Target, a (2Fe-2S) ferredoxin from Pseudobacteriovorax antillogorgiicola: MKASGPMLETKFQALGHVIICQGCCCGQVKDGNPEVPLTYLRKEWIKHRLFRWFHLSISECLGPCDLPNVISITTNNQNWYFGKLQVHDYHLLVSWLVSCKKTGQLKPLPSSLMELSMKRFRSLD

Starting design, a 65-residue minibinder: GVDVEEVRKKYKLVEVFSIDGKEPVFDENSTAPLAEDAFGNPELVYLHRDKDGKIHMFVFLLKPQ

Predicted starting complex, target first:
Amino acid sequence: MKASGPMLETKFQALGHVIICQGCCCGQVKDGNPEVPLTYLRKEWIKHRLFRWFHLSISECLGPCDLPNVISITTNNQNWYFGKLQVHDYHLLVSWLVSCKKTGQLKPLPSSLMELSMKRFRSLD
Amino acid sequence: GVDVEEVRKKYKLVEVFSIDGKEPVFDENSTAPLAEDAFGNPELVYLHRDKDGKIHMFVFLLKPQ
């Protein structure tokens, strides 16, 4: 990891970064995978003004194409990858994001979403 | 993912930010997915795993050259 010199400040600090996979296998209904409700996600991000609290990236393939549908969530000190999301899991995600915004704090992720977590990276020895 | 050097041929990376404020580190094998933000603006999302295993996430806004 490369650290720069004095840390820059921004008035636009976020709680986290949410990456929604839409590509490769994710969202491919013709292949039997759940749709990714992109219109709903974009609308909710704007409606609830989540974009100052959580940056949204709607991304091409994130790598683990054997577990569609995939998302990633990154905060200051943690990163999660979740797989096998169904449409209702995206609704649950939005509810969690709204809840975090309301309090200005990261709340624990819902247990049903945590059950979809995956080990994305090899352990370092 | 896409080769970051190939993206630089077509796009100017005009704004870089990261949640933890660190500068991105590219190596010769760096790849990153193309993405869009909530408003449809194109970006490049880059993940870097440091020697301690911590994940750093960087977002680059893209402008056509």

The binder's second strand pairs with the target's backbone at I58 and E60. The loop that follows meets a target helix bearing R42, W45 and I46, while the third and fourth strands cover target H17, I19, H55 and S57 and reach F121. Nothing here is measured: the structures are models, and every verdict on binding is a computed rating of the interface.

Each trial mutates the incumbent, the best binder so far.

## Trial 1: position 37

The mutation is D to S at position 37, where the binder's backbone hydrogen-bonds to target R42. It is predicted to impair binding, and the variant has no reliable pose. Serine offers the same backbone groups, so aspartate may matter through its charge or by shaping the adjoining loop.

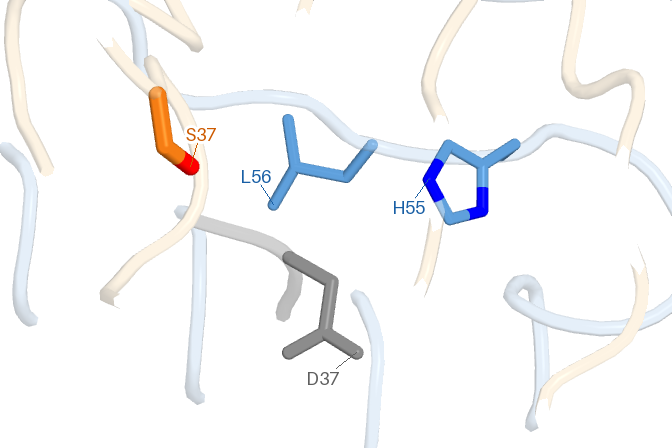
D to S at position 37, overlaid on the earlier pose near target H55 and L56, with the old side chain gray, the new one orange and target residues blue. Each close-up shows one of several predicted models, with close polar atoms joined by dashes; a bond that most other predictions lack is treated as absent in the text.

## Trial 2: position 35

A to L at position 35 enlarges a side chain resting against target S59. Predicted affinity decreases, and the binder's placement becomes uncertain. There is probably too little room for leucine where the two strands pair.

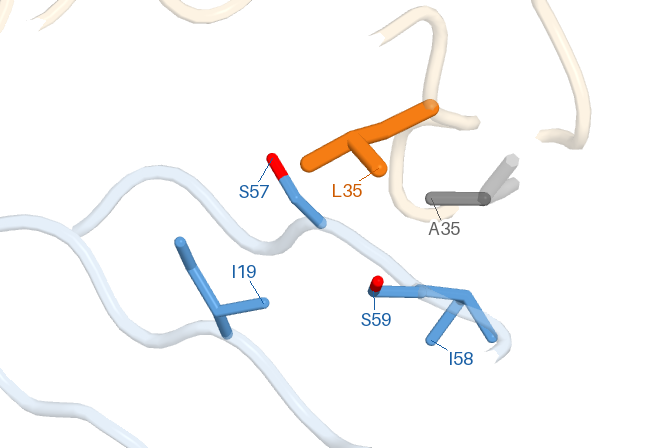
A to L at position 35, with target I19, S57, I58 and S59.

## Trial 3: position 36

Binder E36 forms a salt bridge with target R42 and a backbone hydrogen bond with target I58. The mutation, E to G at position 36, scores below the incumbent and leaves no dependable pose. Glycine cannot make the salt bridge, and its flexibility may also loosen the strand.

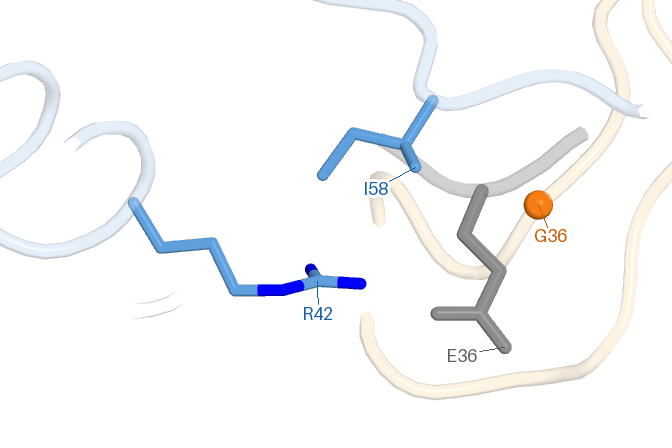
E to G at position 36, overlaid on the earlier pose with target R42 and I58.

## Trial 4: positions 2, 37 and 40

This trial combines V to I at position 2, D to S at position 37 and G to S at position 40. Binder V2 has no stable target contact, D37 bonds through its backbone to target R42, and G40 grazes that arginine. The set is predicted to impair binding, with no trustworthy pose. Serine 37 did this alone, so we learn little about the other two.

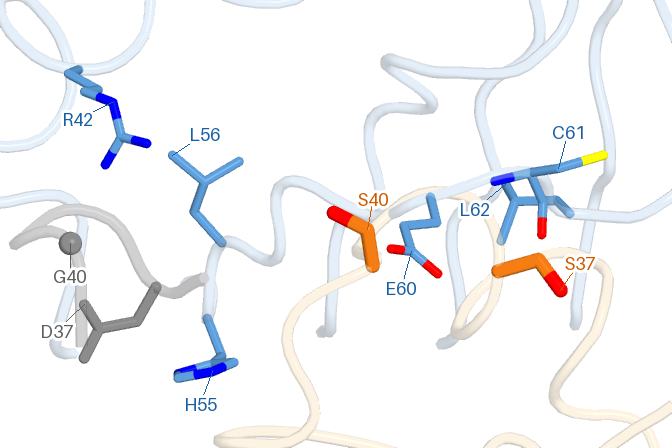
D to S at position 37 and G to S at position 40, overlaid on the earlier pose near target R42, H55 and L56.

## Trial 5: position 33

P to I at position 33 replaces a proline that only brushes target residues S59 to L62. Predicted affinity increases greatly, and this variant becomes the incumbent. The pose shifts: isoleucine packs against target E60 and L62, and binder E15 gains a salt bridge with target K11. A branched hydrophobic side chain likely fills this spot better, and removing proline may also regularize the strand.

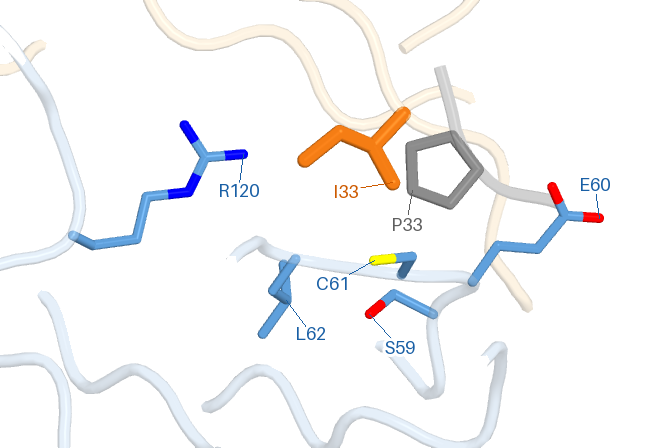
P to I at position 33, with target S59, E60, C61 and L62.

## Trial 6: position 19

Binder I19 lies against target G16, T74, T75 and N76. With I to E at position 19, the design scores below the incumbent. Glutamate merely skims target T74 to Q78, and binder E15 loses target K11. A charge is plausibly hard to accommodate against this uncharged patch.

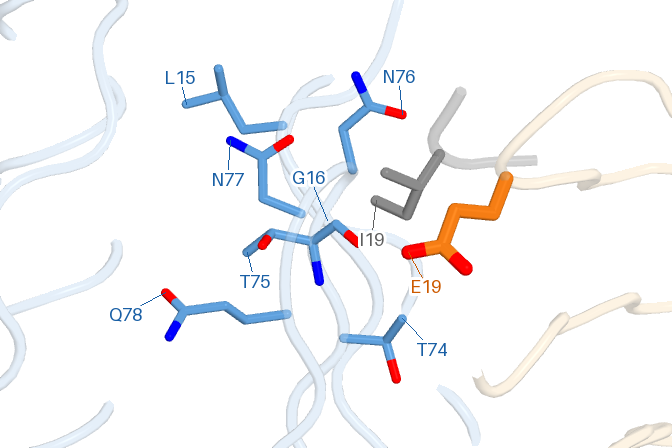
I to E at position 19, with target G16 and T74 to Q78.

## Trial 7: position 38

A to Q at position 38 alters a residue that touches target W45 and L56 and bonds through its backbone to target R42. Predicted affinity is about unchanged, so the incumbent stays. Glutamine packs against target I46 instead, while binder F39 loses target F51 and binder M57 loses target I19. The gain and losses may offset each other.

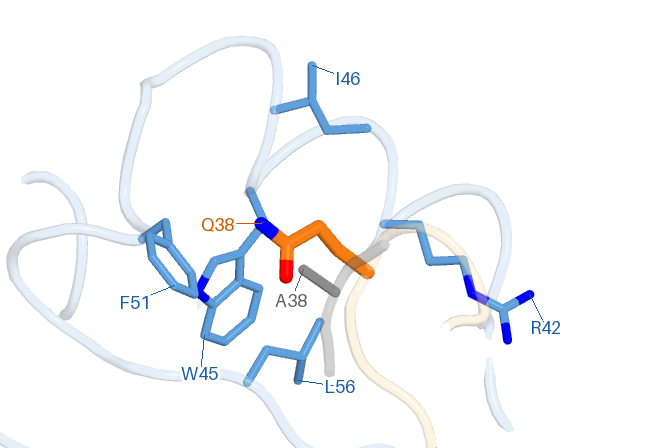
A to Q at position 38, with target R42, W45, I46 and L56.

## Trial 8: position 17

Binder F17 contacts target A14, H17 and H55. The mutation F to W at position 17 scores level with the incumbent and is not kept. Tryptophan retains both histidines but not A14, and binder E15 loses its salt bridge. Either aromatic ring seems able to cover the histidines.

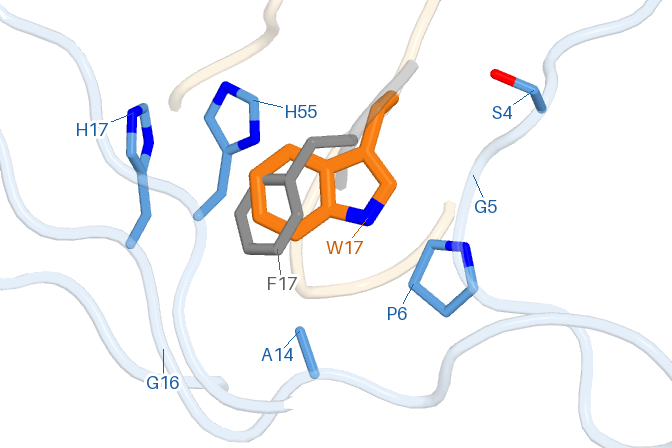
F to W at position 17, with target A14, H17 and H55.

## Trial 9: position 43

E to K at position 43 reverses the charge of a residue hydrogen-bonded to target H55 and S57. It is predicted to impair binding. Lysine keeps a bond to target S57 but trades H55 for the backbone of L56. Among other shifts, binder D37 loses target R42 and binder A38 loses target W45. A carboxylate, which accepts hydrogen bonds, probably suits this site better than lysine's donor group.

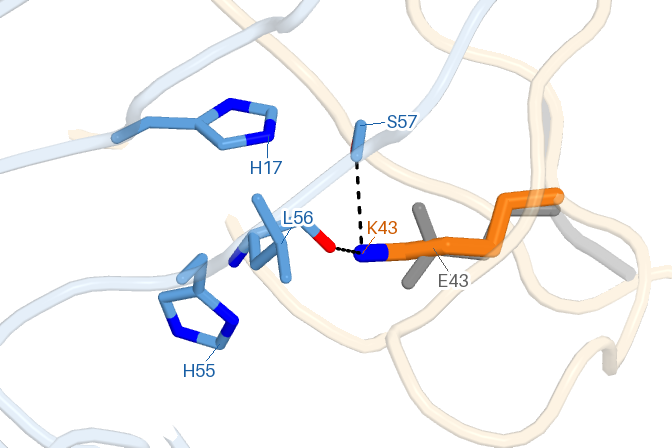
E to K at position 43, with target H55, L56 and S57.

## Trial 10: position 29

N to D at position 29 changes a loop residue with no lasting target contact. Predicted affinity holds about steady, and the incumbent remains. Aspartate finds no partner either. Binder E15 loses target K11 at no evident cost, which suggests that this salt bridge is dispensable.

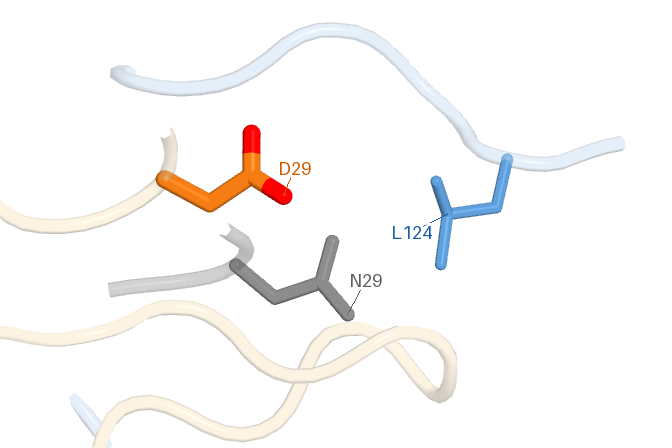
N to D at position 29, with target L124.

## Trial 11: position 33

Binder I33 packs against target E60 and L62. On mutating I to S at position 33, predicted affinity decreases. Serine makes only glancing contact, as proline did, and binder E15 again loses target K11. Merely removing proline thus seems insufficient: isoleucine's nonpolar bulk likely contributes.

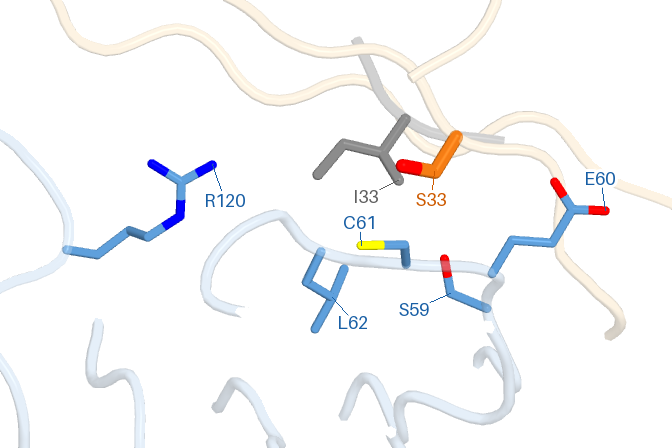
I to S at position 33, with target S59 to L62.

## Trial 12: positions 19, 36 and 49

The mutations are I to P at position 19, E to K at position 36 and R to W at position 49. Binder I19 touches target G16 and T74 to N76, E36 pairs with target R42 and I58, and R49 rests on target L124. The variant scores far below the incumbent and cannot be placed reliably. Lysine facing target R42 could be repelled, but no single mutation can be blamed.

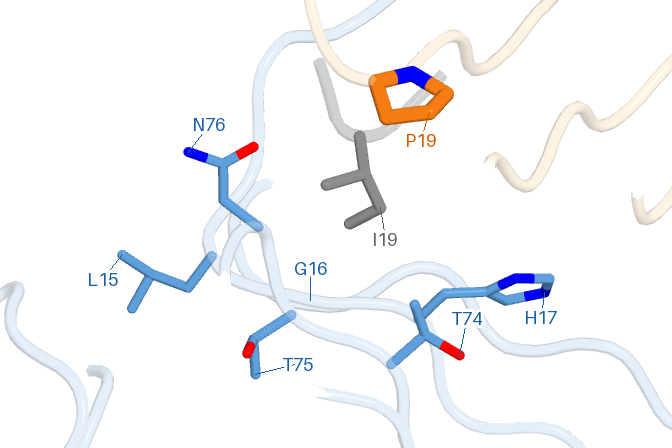
I to P at position 19, overlaid on the earlier pose with target G16, T74, T75 and N76.

## Trial 13: positions 36, 37 and 39

Here E to Q at position 36 joins D to P at position 37 and F to I at position 39. Binder E36 and D37 both engage target R42, E36 also bonds to target I58, and F39 touches target G5, I46 and F51. Predicted affinity decreases sharply, and no credible pose emerges. Two negative charges and an aromatic ring disappear while proline constrains the backbone, and these effects cannot be separated.

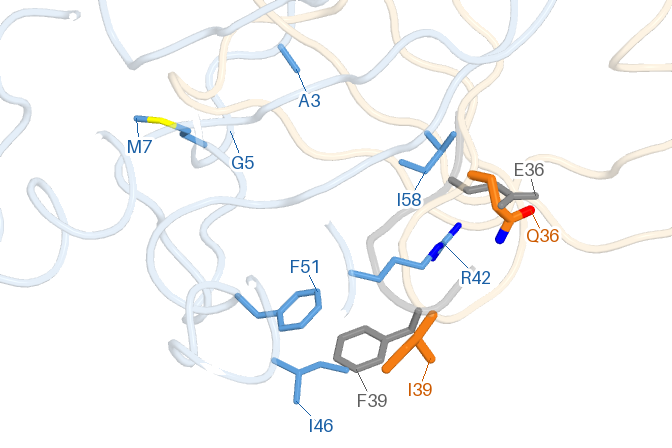
F to I at position 39 and E to Q at position 36, with target R42, I46, F51 and I58.

## Trial 14: positions 21, 38 and 57

This trial makes G to D at position 21, A to Q at position 38 and M to S at position 57. Binder G21 has no consistent target contact, A38 meets target R42, W45 and L56, and M57 lies against target H17, I19 and T74. Together they are predicted to improve binding, and all three pass into the new incumbent.

Binder D21 stays off the target, Q38 keeps the backbone bond to target R42, and S57 both touches and hydrogen-bonds to target H17. Binder L47 gains target I19, while binder F39 loses target F51. Glutamine 38 was neutral alone, so the bond to the histidine is a plausible contributor, though no variant isolates it.

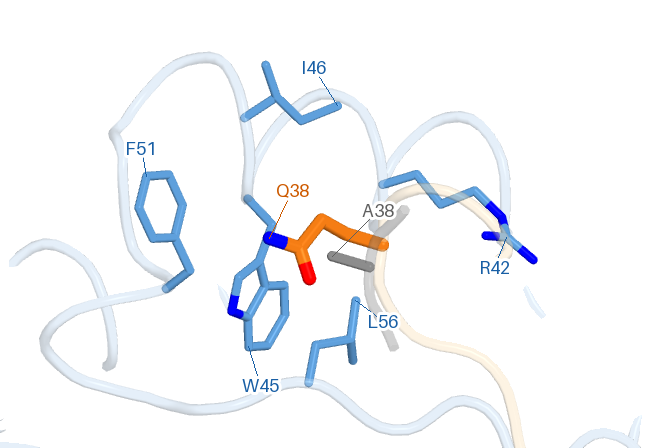
A to Q at position 38, with target R42, W45, I46 and L56.

## Trial 15: position 19

I to N at position 19 replaces the side chain lying against target G16, T74 and T75. The result scores about even with the incumbent, which is retained. Asparagine packs against both threonines and hydrogen-bonds to the backbone of target T75. Polarity thus seems acceptable here, pointing to charge or length as glutamate's problem.

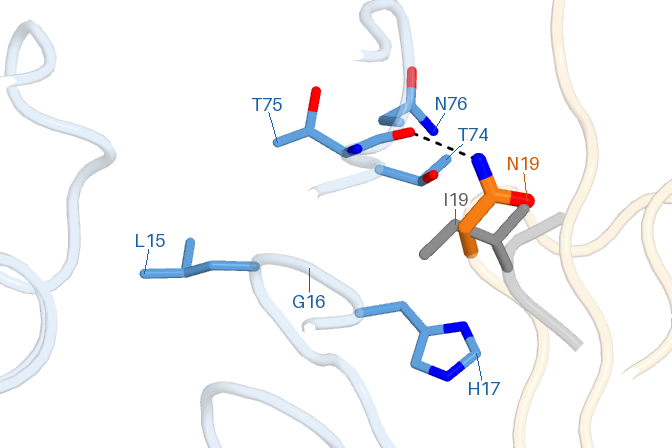
I to N at position 19, with target G16, T74 and T75.

## Trial 16: position 58

F to Y at position 58 adds a hydroxyl to a fourth-strand residue with no persistent target contact. Predicted affinity increases, and the variant takes over as incumbent. Tyrosine does not engage the target either, so the contacts leave the gain unexplained.

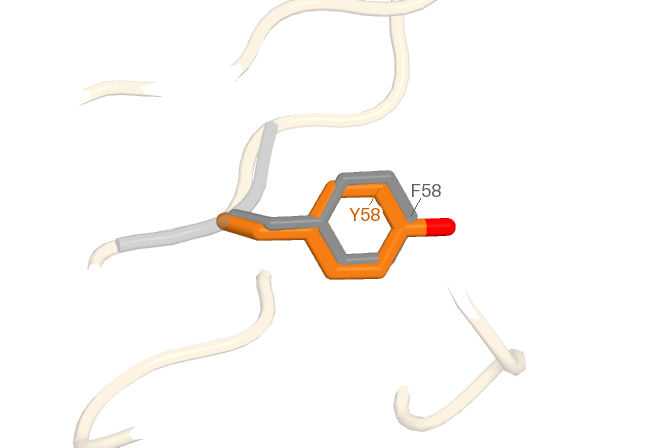
F to Y at position 58, with no target residue near enough to draw.

## Trial 17: position 55

Binder I55 sits against target N79 and F121. The mutation I to Y at position 55 is predicted to impair binding. Tyrosine keeps both partners, but binder R49 loses target F121 and its hydrogen bond to the backbone of target R122. The ring may crowd R49 aside, and new bonds from binder E15 and S18 to target K11 apparently do not compensate.

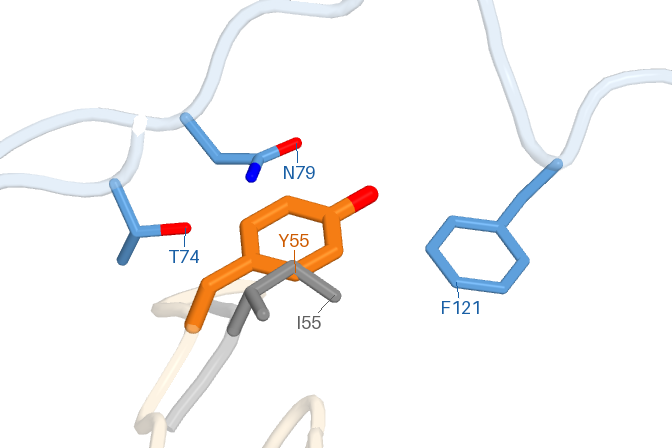
I to Y at position 55, with target N79 and F121.

## Trial 18: position 20

D to K at position 20 reverses a charge that just grazes target N76. The variant scores below the incumbent. Lysine's contact is equally faint, and binder Q38 shows its intermittent backbone bond to target R42, so the contacts offer no clear cause.

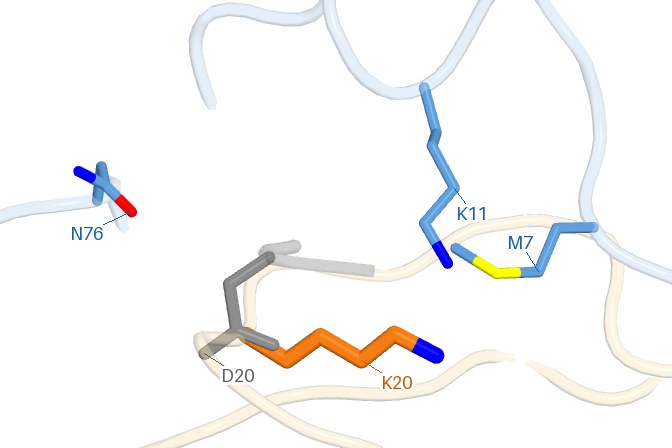
D to K at position 20, with target M7, K11 and N76.

## What the target favors

The best design comes from trial 16. It carries D21, I33, Q38, S57 and Y58, has a confidently modelled interface, and scores far above the start.

Final design: GVDVEEVRKKYKLVEVFSIDDKEPVFDENSTAILAEDQFGNPELVYLHRDKDGKIHSYVFLLKPQ

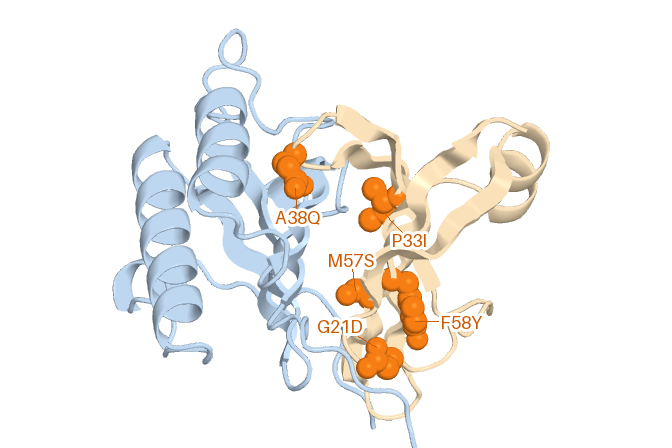
The final complex, with the target pale blue, the binder pale orange and side chains that differ from the start as orange spheres.

The predictions favor a binder strand paired with target I58 and E60, carrying a branched hydrophobic residue at 33, a small one at 35, glutamate at 36 for target R42, and aspartate at 37. Binder Q38 and F39 cover target I46, though alanine does about as well at 38.

Around target H17, H55 and S57, the favored binder has an aromatic ring at 17 and a carboxylate at 43, along with serine at 57, whose individual benefit is untested. Binder position 19 takes uncharged isoleucine or asparagine against target T74 and T75, and compact I55 shares target F121 with binder R49. Tyrosine 58 is favored without touching the target.

The predictions argue against serine at 33 or 37, bulk at 35 or 55, glycine at 36, glutamate at 19, and lysine at 20 or 43.